User: The target is a DUF4258 domain-containing protein from Lentzea, possibly just one domain of it.

Target sequence: MDHLHRIEYRRRKPSGALDLELVEEVVDHGWYIRKGEEWRRHYTLECAHDFLSRTETKAGTFAVSVWRDGVRVCTVAMEWSPTKG

Starting minibinder, 93 residues: GPPPKLTDEEIEEIAEKIVEAVEEILGDLVKSPEVKEELAEAAREALKGRSRSFEDRIHVHRVVRAFLVFALGPEALTDAQRKQIDEAIDAIL

Co-folded model of the target and the binder:
Amino acid sequence: MDHLHRIEYRRRKPSGALDLELVEEVVDHGWYIRKGEEWRRHYTLECAHDFLSRTETKAGTFAVSVWRDGVRVCTVAMEWSPTKG
Amino acid sequence: GPPPKLTDEEIEEIAEKIVEAVEEILGDLVKSPEVKEELAEAAREALKGRSRSFEDRIHVHRVVRAFLVFALGPEALTDAQRKQIDEAIDAIL
């Protein structure tokens, strides 16, 4: 069964505010939630690593949220640094 | 039209190649037969319902990397190893 994931990337500003900077939409074929919350956090972080790299996003602190069929099912905090070329 | 979905035979074959590639990249970290079998299962699950398209390859990259971090710990993969894994999967698919 297919589920639509909207992944929202919010940068933390010096003020503490979280500003929506990037959005990705991906399809999940049902296994995202099968292995539990720890799995969901790791998968979300790997999605973020991939997408922030491909979009050439500058270093920063992000809150990354996954919305599954319109319901928020995961939020993780991460530090992002681009890989040196 | 949309690219064809992988067959069960293709999934098994690709999953075996992914395990071999990951073992080459990570060496002793993926030495355990139990970890290799779990990686093969994760790879097969990532491939179900997918094609060789760019979008489906990205999904496979993410699942394989996520499994390795989950099984081996949060510091298991460097950025260079993430890239090596992705490139190996792209060469297989």

How does this design sit?

Expert: The binder's third helix lies along the target's Trp39, His42, Tyr43, Glu46 and Asp50, offering nonpolar side chains to the rings and arginines to the acids. Its second and fourth helices add contacts on either side. Every structure and binding effect here is computed, not measured. Each trial alters the binder and is compared with the template, the best design so far.

User: Arg62 forms salt bridges with target Glu24 and Asp50, while Ala66 nestles against target Trp39, Tyr43 and Glu46. Would you expect p.Arg62Lys/p.Ala66Pro to loosen the binder's hold?

Expert: Yes, the predicted hold loosens greatly, and no reliable pose emerges. Proline lacks the backbone NH that helices need and may distort this one, though the lysine could share the blame.

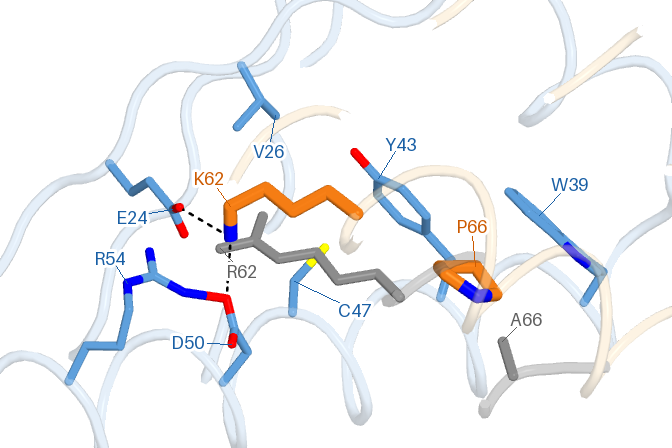
Close-up of p.Arg62Lys/p.Ala66Pro with target Glu24, Trp39, Tyr43 and Asp50, showing old side chains in gray, new ones in orange and target residues in blue. These views use one predicted model apiece and draw its polar contacts as dashes; only those that persist from model to model count as bonds in the text.

User: Also in the third helix, Arg65 makes a salt bridge and a backbone hydrogen bond with target Glu46, and Val69 touches target His42. Would you keep p.Arg65Tyr/p.Val69Arg or drop it?

Expert: Drop it; predicted binding suffers, and the placement is uncertain. Tyrosine cannot replace the charge pairing, and arginine may suit valine's small nonpolar contact poorly.

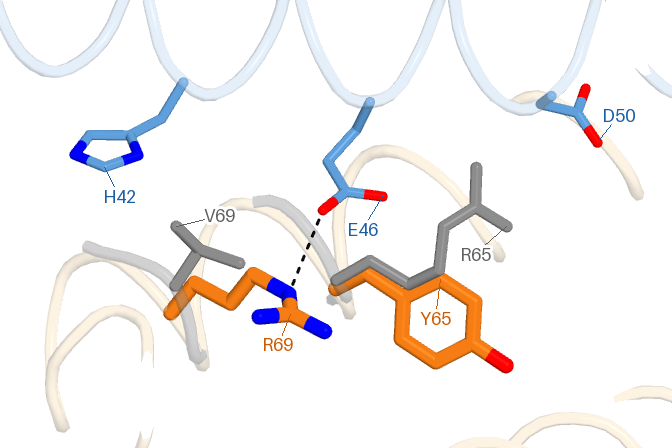
Close-up of p.Arg65Tyr/p.Val69Arg with target His42, Glu46 and Asp50.

User: Arg82, in the fourth helix, joins Arg65 in pairing with target Glu46, while Val69 meets target His42. If we make p.Arg65Leu/p.Val69Ala/p.Arg82Glu, do we lose affinity?

Expert: Yes, predicted affinity falls sharply, leaving no trustworthy pose. The target's Glu46 loses both positive partners and may face another acid, a likely source of repulsion.

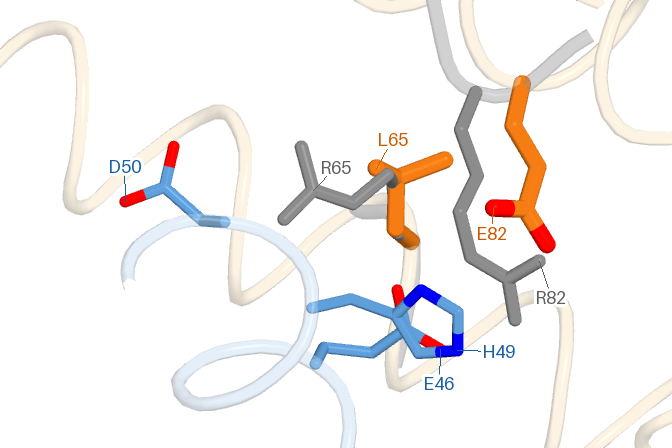
The p.Arg65Leu and p.Arg82Glu sites, laid onto the template's pose, with target Glu46, His49 and Asp50.

User: Phe67 and Phe70 both touch target Trp39, Phe70 also reaches target Glu38 and His42, and Arg65 holds target Glu46. I only have budget for improvements. Does p.Arg65His/p.Phe67Glu/p.Phe70Ala qualify?

Expert: It doesn't; computed binding drops steeply, with no dependable pose. Removing two rings and a salt bridge probably strips away both nonpolar contact and attraction.

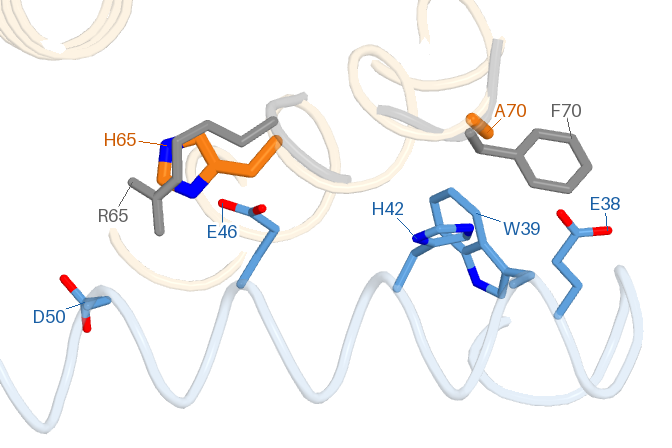
The p.Arg65His and p.Phe70Ala sites, laid onto the template's pose, with target Trp39, His42 and Glu46.

User: Besides bridging target Glu24 and Asp50, Arg62 rests against target Tyr43 and Cys47. Rank p.Arg62Lys alone against the template.

Expert: The template is predicted to bind more strongly, and the variant cannot be placed with confidence. Charge alone seems insufficient: arginine's broad, flat guanidinium group may span two acids better than lysine's single amine.

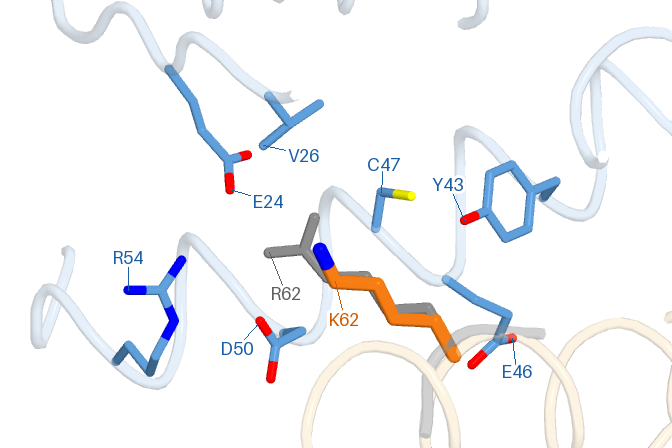
Close-up of p.Arg62Lys with target Glu24, Tyr43, Cys47 and Asp50.

User: Arg65 pairs with target Glu46, Ala66 touches that same acid, and Phe70 lies against target Trp39 and His42. Describe how p.Arg65Tyr/p.Ala66Glu/p.Phe70Met binds.

Expert: It is modelled to bind more weakly than the template, in no well-defined position. Removing a positive charge and adding a negative one beside target Glu46 is plausibly unfavorable, although the methionine may also matter.

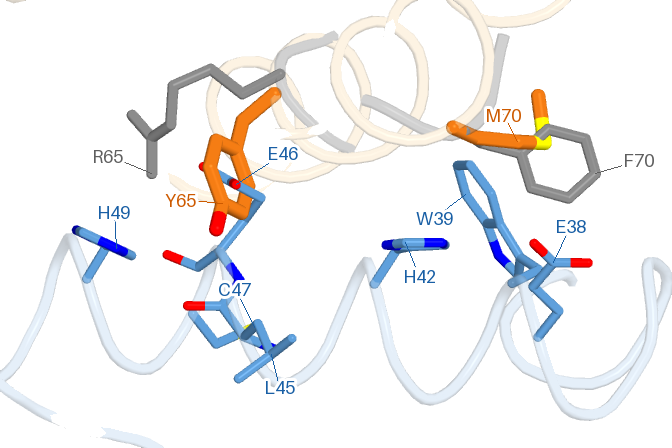
The p.Arg65Tyr and p.Phe70Met sites, laid onto the template's pose, with target Trp39, His42 and Glu46.

User: Ala66 presents only a methyl group to target Trp39, Tyr43 and Glu46. Would you expect p.Ala66Leu to loosen the hold?

Expert: Yes, the predicted hold is far looser, and the pose is unresolved. Leucine suits aromatic neighbors chemically, but this template may not accommodate its branched bulk.

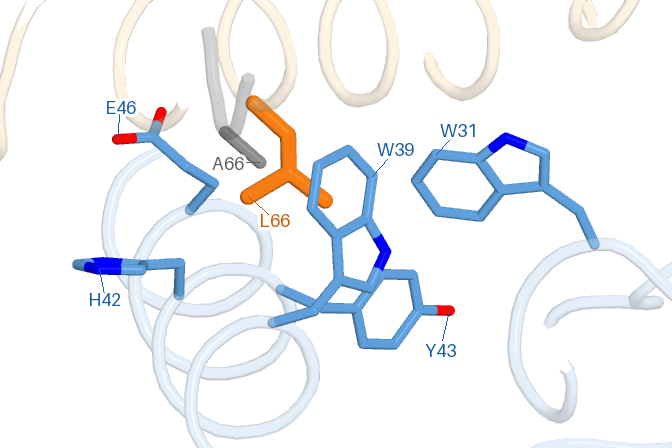
Close-up of p.Ala66Leu with target Trp39, His42, Tyr43 and Glu46.

User: Glu45, in the second helix, pairs with target Arg34, and Ala66 sits by target Trp39 and Tyr43. Keep or drop p.Glu45Pro/p.Ala66Met?

Expert: Drop it; binding is expected to weaken, and no convincing pose appears. Proline removes the charge and may kink the helix, while methionine could crowd the interface.

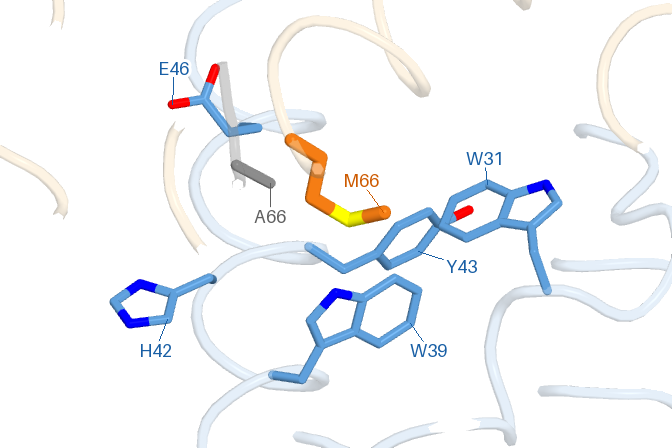
Close-up of p.Ala66Met with target Trp31, Trp39 and Tyr43.

User: Glu45 and Arg65 form salt bridges to target Arg34 and Glu46, respectively. Does p.Glu45Gln/p.Arg65Pro cost affinity?

Expert: Yes, computed affinity falls heavily, and the docking is uncertain. Neither replacement is charged, and proline probably disturbs the main binding helix.

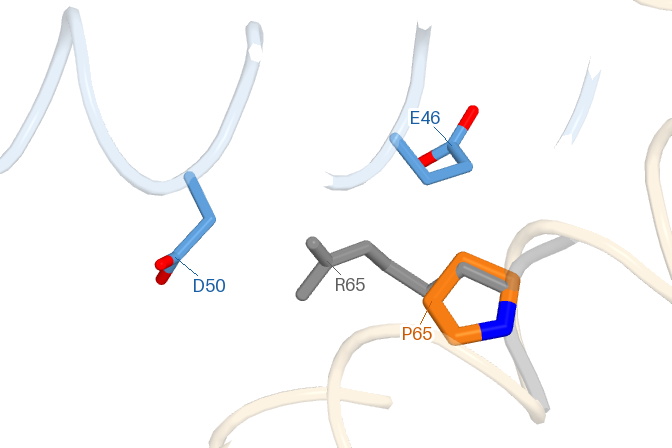
The p.Arg65Pro site, laid onto the template's pose, with target Glu46 and Asp50.

User: Lys48, in a loop, only grazes target His29. Does p.Lys48Glu earn a place in my budget?

Expert: It does; predicted binding goes up, making this the template. Glu48 has no lasting contact with the target, and hydrogen bonds from Arg50 to target His29 and from Arg65 to the backbone of target Glu46 disappear. The contacts don't explain the gain.

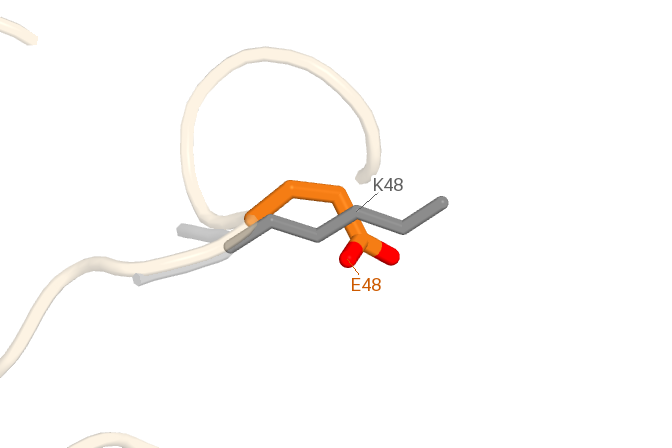
Close-up of p.Lys48Glu, with no target residue near enough to draw.

User: Ala66 still touches target Trp39, Tyr43 and Glu46, and Phe70 meets target Glu38, Trp39 and His42. Rank p.Ala66Leu/p.Phe70Trp against the template.

Expert: The template is predicted to bind far more strongly. Leu66 adds target Trp31, while Trp70 reaches target Lys35 but gives up Glu38 and His42. Binder His59 and Arg62 lose contact with target Trp31 and Tyr43, respectively, so the combined bulk may unsettle this template's fit.

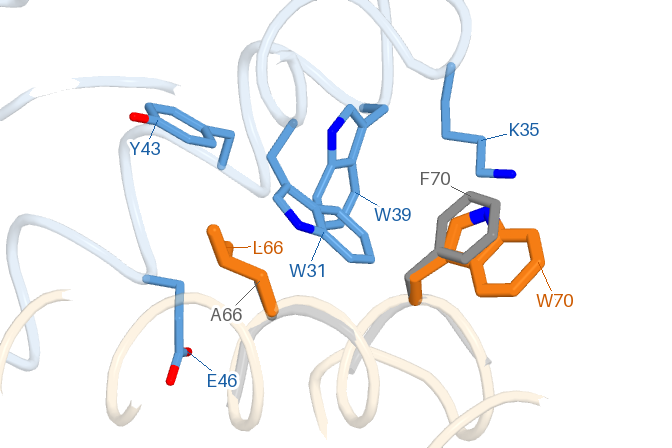
Close-up of p.Ala66Leu/p.Phe70Trp, with the old binder laid onto the new pose, beside target Trp31, Lys35, Trp39 and Tyr43.

User: Glu45 now pairs with target Lys35, Asp56 makes no steady contact, and Phe70 covers target Glu38, Trp39 and His42. How does p.Glu45Trp/p.Asp56Leu/p.Phe70Val bind?

Expert: More weakly than the template, by prediction. Trp45 trades the salt bridge for contact with target Trp31 and Arg34, and Leu56 stays unengaged. Val70 misses target Glu38, while binder Phe67 loses target Trp39. The missing charge pair and thinner aromatic cover may both contribute.

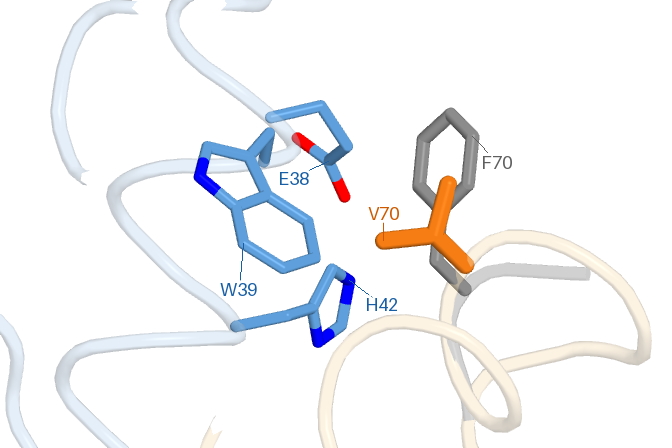
Close-up of p.Phe70Val with target Glu38, Trp39 and His42.

User: His59 touches target Trp31 and hydrogen-bonds to target Tyr43, His61 has no regular partner, and Phe70 lies against target Glu38, Trp39 and His42. Would p.His59Phe/p.His61Arg/p.Phe70Trp loosen the hold?

Expert: No, the predicted hold tightens greatly, and this becomes the template. Phe59 meets target His29 and Trp31, Arg61 forms a salt bridge with target Asp50, and Trp70 spans target Lys35, Trp39 and His42. Binder Glu45 and Ala46 also close in on target Trp31. Better aromatic enclosure and another charge pair plausibly help, but no single substitution can be credited.

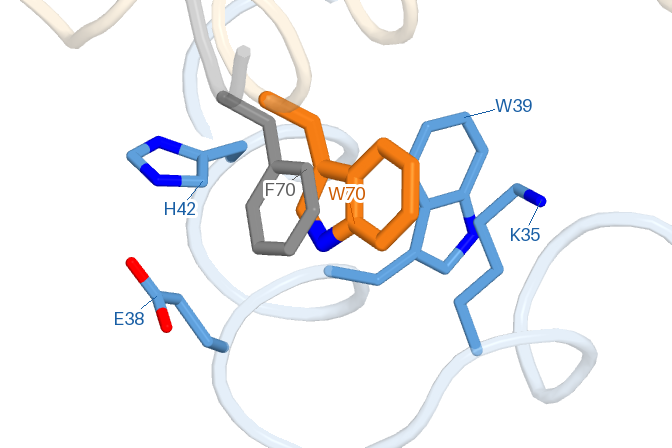
Close-up of p.Phe70Trp with target Lys35, Glu38, Trp39 and His42.

User: Glu45 pairs with target Arg34 again, Phe59 touches target His29 and Trp31, and Arg62 bridges target Glu24 and Asp50. Keep or drop p.Glu45Lys/p.Phe59His/p.Arg62Tyr?

Expert: Drop it; modelled binding suffers badly, with no credible pose. Lysine may repel target Arg34, histidine is more polar than phenylalanine, and tyrosine cannot form salt bridges.

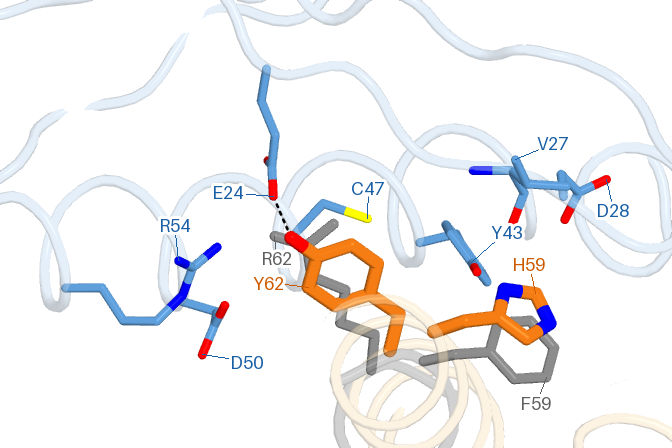
Close-up of p.Phe59His/p.Arg62Tyr with target Glu24, Tyr43, Cys47 and Asp50.

User: Ile58 leans on target Arg54, Arg82 engages target Glu46 and His49, and Lys83 brushes target Gly85. Do we lose affinity with p.Ile58Asp/p.Arg82Ser/p.Lys83Ser?

Expert: Yes, predicted affinity drops a long way. The binder adopts a different pose, where none of the new residues holds a steady contact. These short polar side chains probably cannot replace the lost packing and salt bridge.

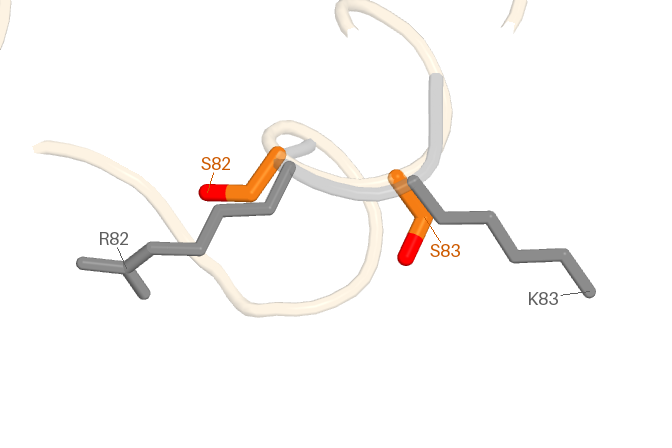
Close-up of p.Arg82Ser/p.Lys83Ser, with the old binder laid onto the new pose and no target residue near enough to draw.

User: Ala66 touches target Trp39, Tyr43 and Glu46, and Asp79, in the fourth helix, rests against target Thr83. Does p.Ala66Leu/p.Asp79Phe qualify for my budget?

Expert: It qualifies; computed binding improves, and it becomes the template. Leu66 fits against target Trp39, His42 and Tyr43, while Phe79 spreads across target Trp80 and the tail from Pro82 to Gly85. Binder Arg65 regains its backbone hydrogen bond to target Glu46. Since Leu66 fared poorly before, either the changed surroundings accommodate it or Phe79 outweighs its cost.

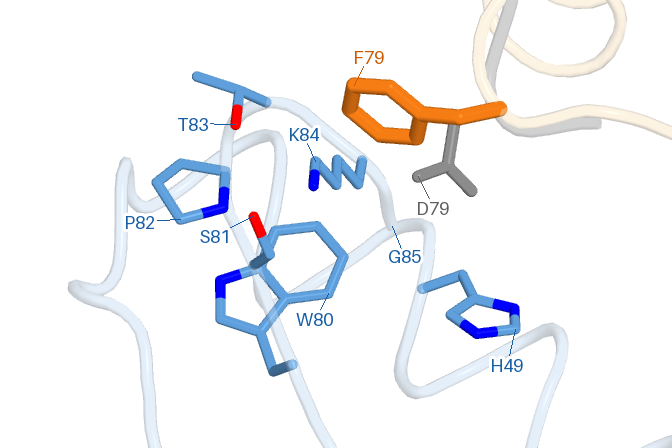
Close-up of p.Asp79Phe with target Trp80, Pro82, Thr83, Lys84 and Gly85.

User: Which design is best overall?

Expert: This last one, carrying p.Lys48Glu/p.His59Phe/p.His61Arg/p.Ala66Leu/p.Phe70Trp/p.Asp79Phe. It is predicted to bind far better than the start, with a confidently modelled interface.

Final sequence: GPPPKLTDEEIEEIAEKIVEAVEEILGDLVKSPEVKEELAEAAREALEGRSRSFEDRIFVRRVVRLFLVWALGPEALTFAQRKQIDEAIDAIL

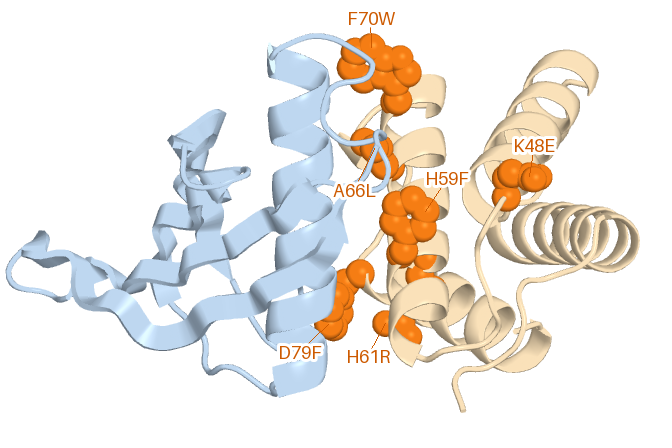
The whole final complex, with the target pale blue, the binder pale orange and side chains that differ from the start as orange spheres.

User: What does this target want from a binder?

Expert: The predictions favor arginines at binder positions 61, 62, 65 and 82, facing the target's acidic Glu24, Glu46 and Asp50; even lysine falls short at 62. They also favor binder Glu45 opposite target Arg34, and aromatic cover from binder Phe59 at target Trp31, Trp70 at target Trp39 and His42, and Phe79 along the target's tail. Those three rings arrived alongside other substitutions, so their individual worth is uncertain. Binder Glu48 helps for unexplained reasons.

The predictions argue against helix prolines, removing or reversing the paired charges, and shrinking binder position 70. Bulk at binder position 66 depends on context: leucine appears in an improved design only together with Phe59, Arg61, Trp70 and Phe79.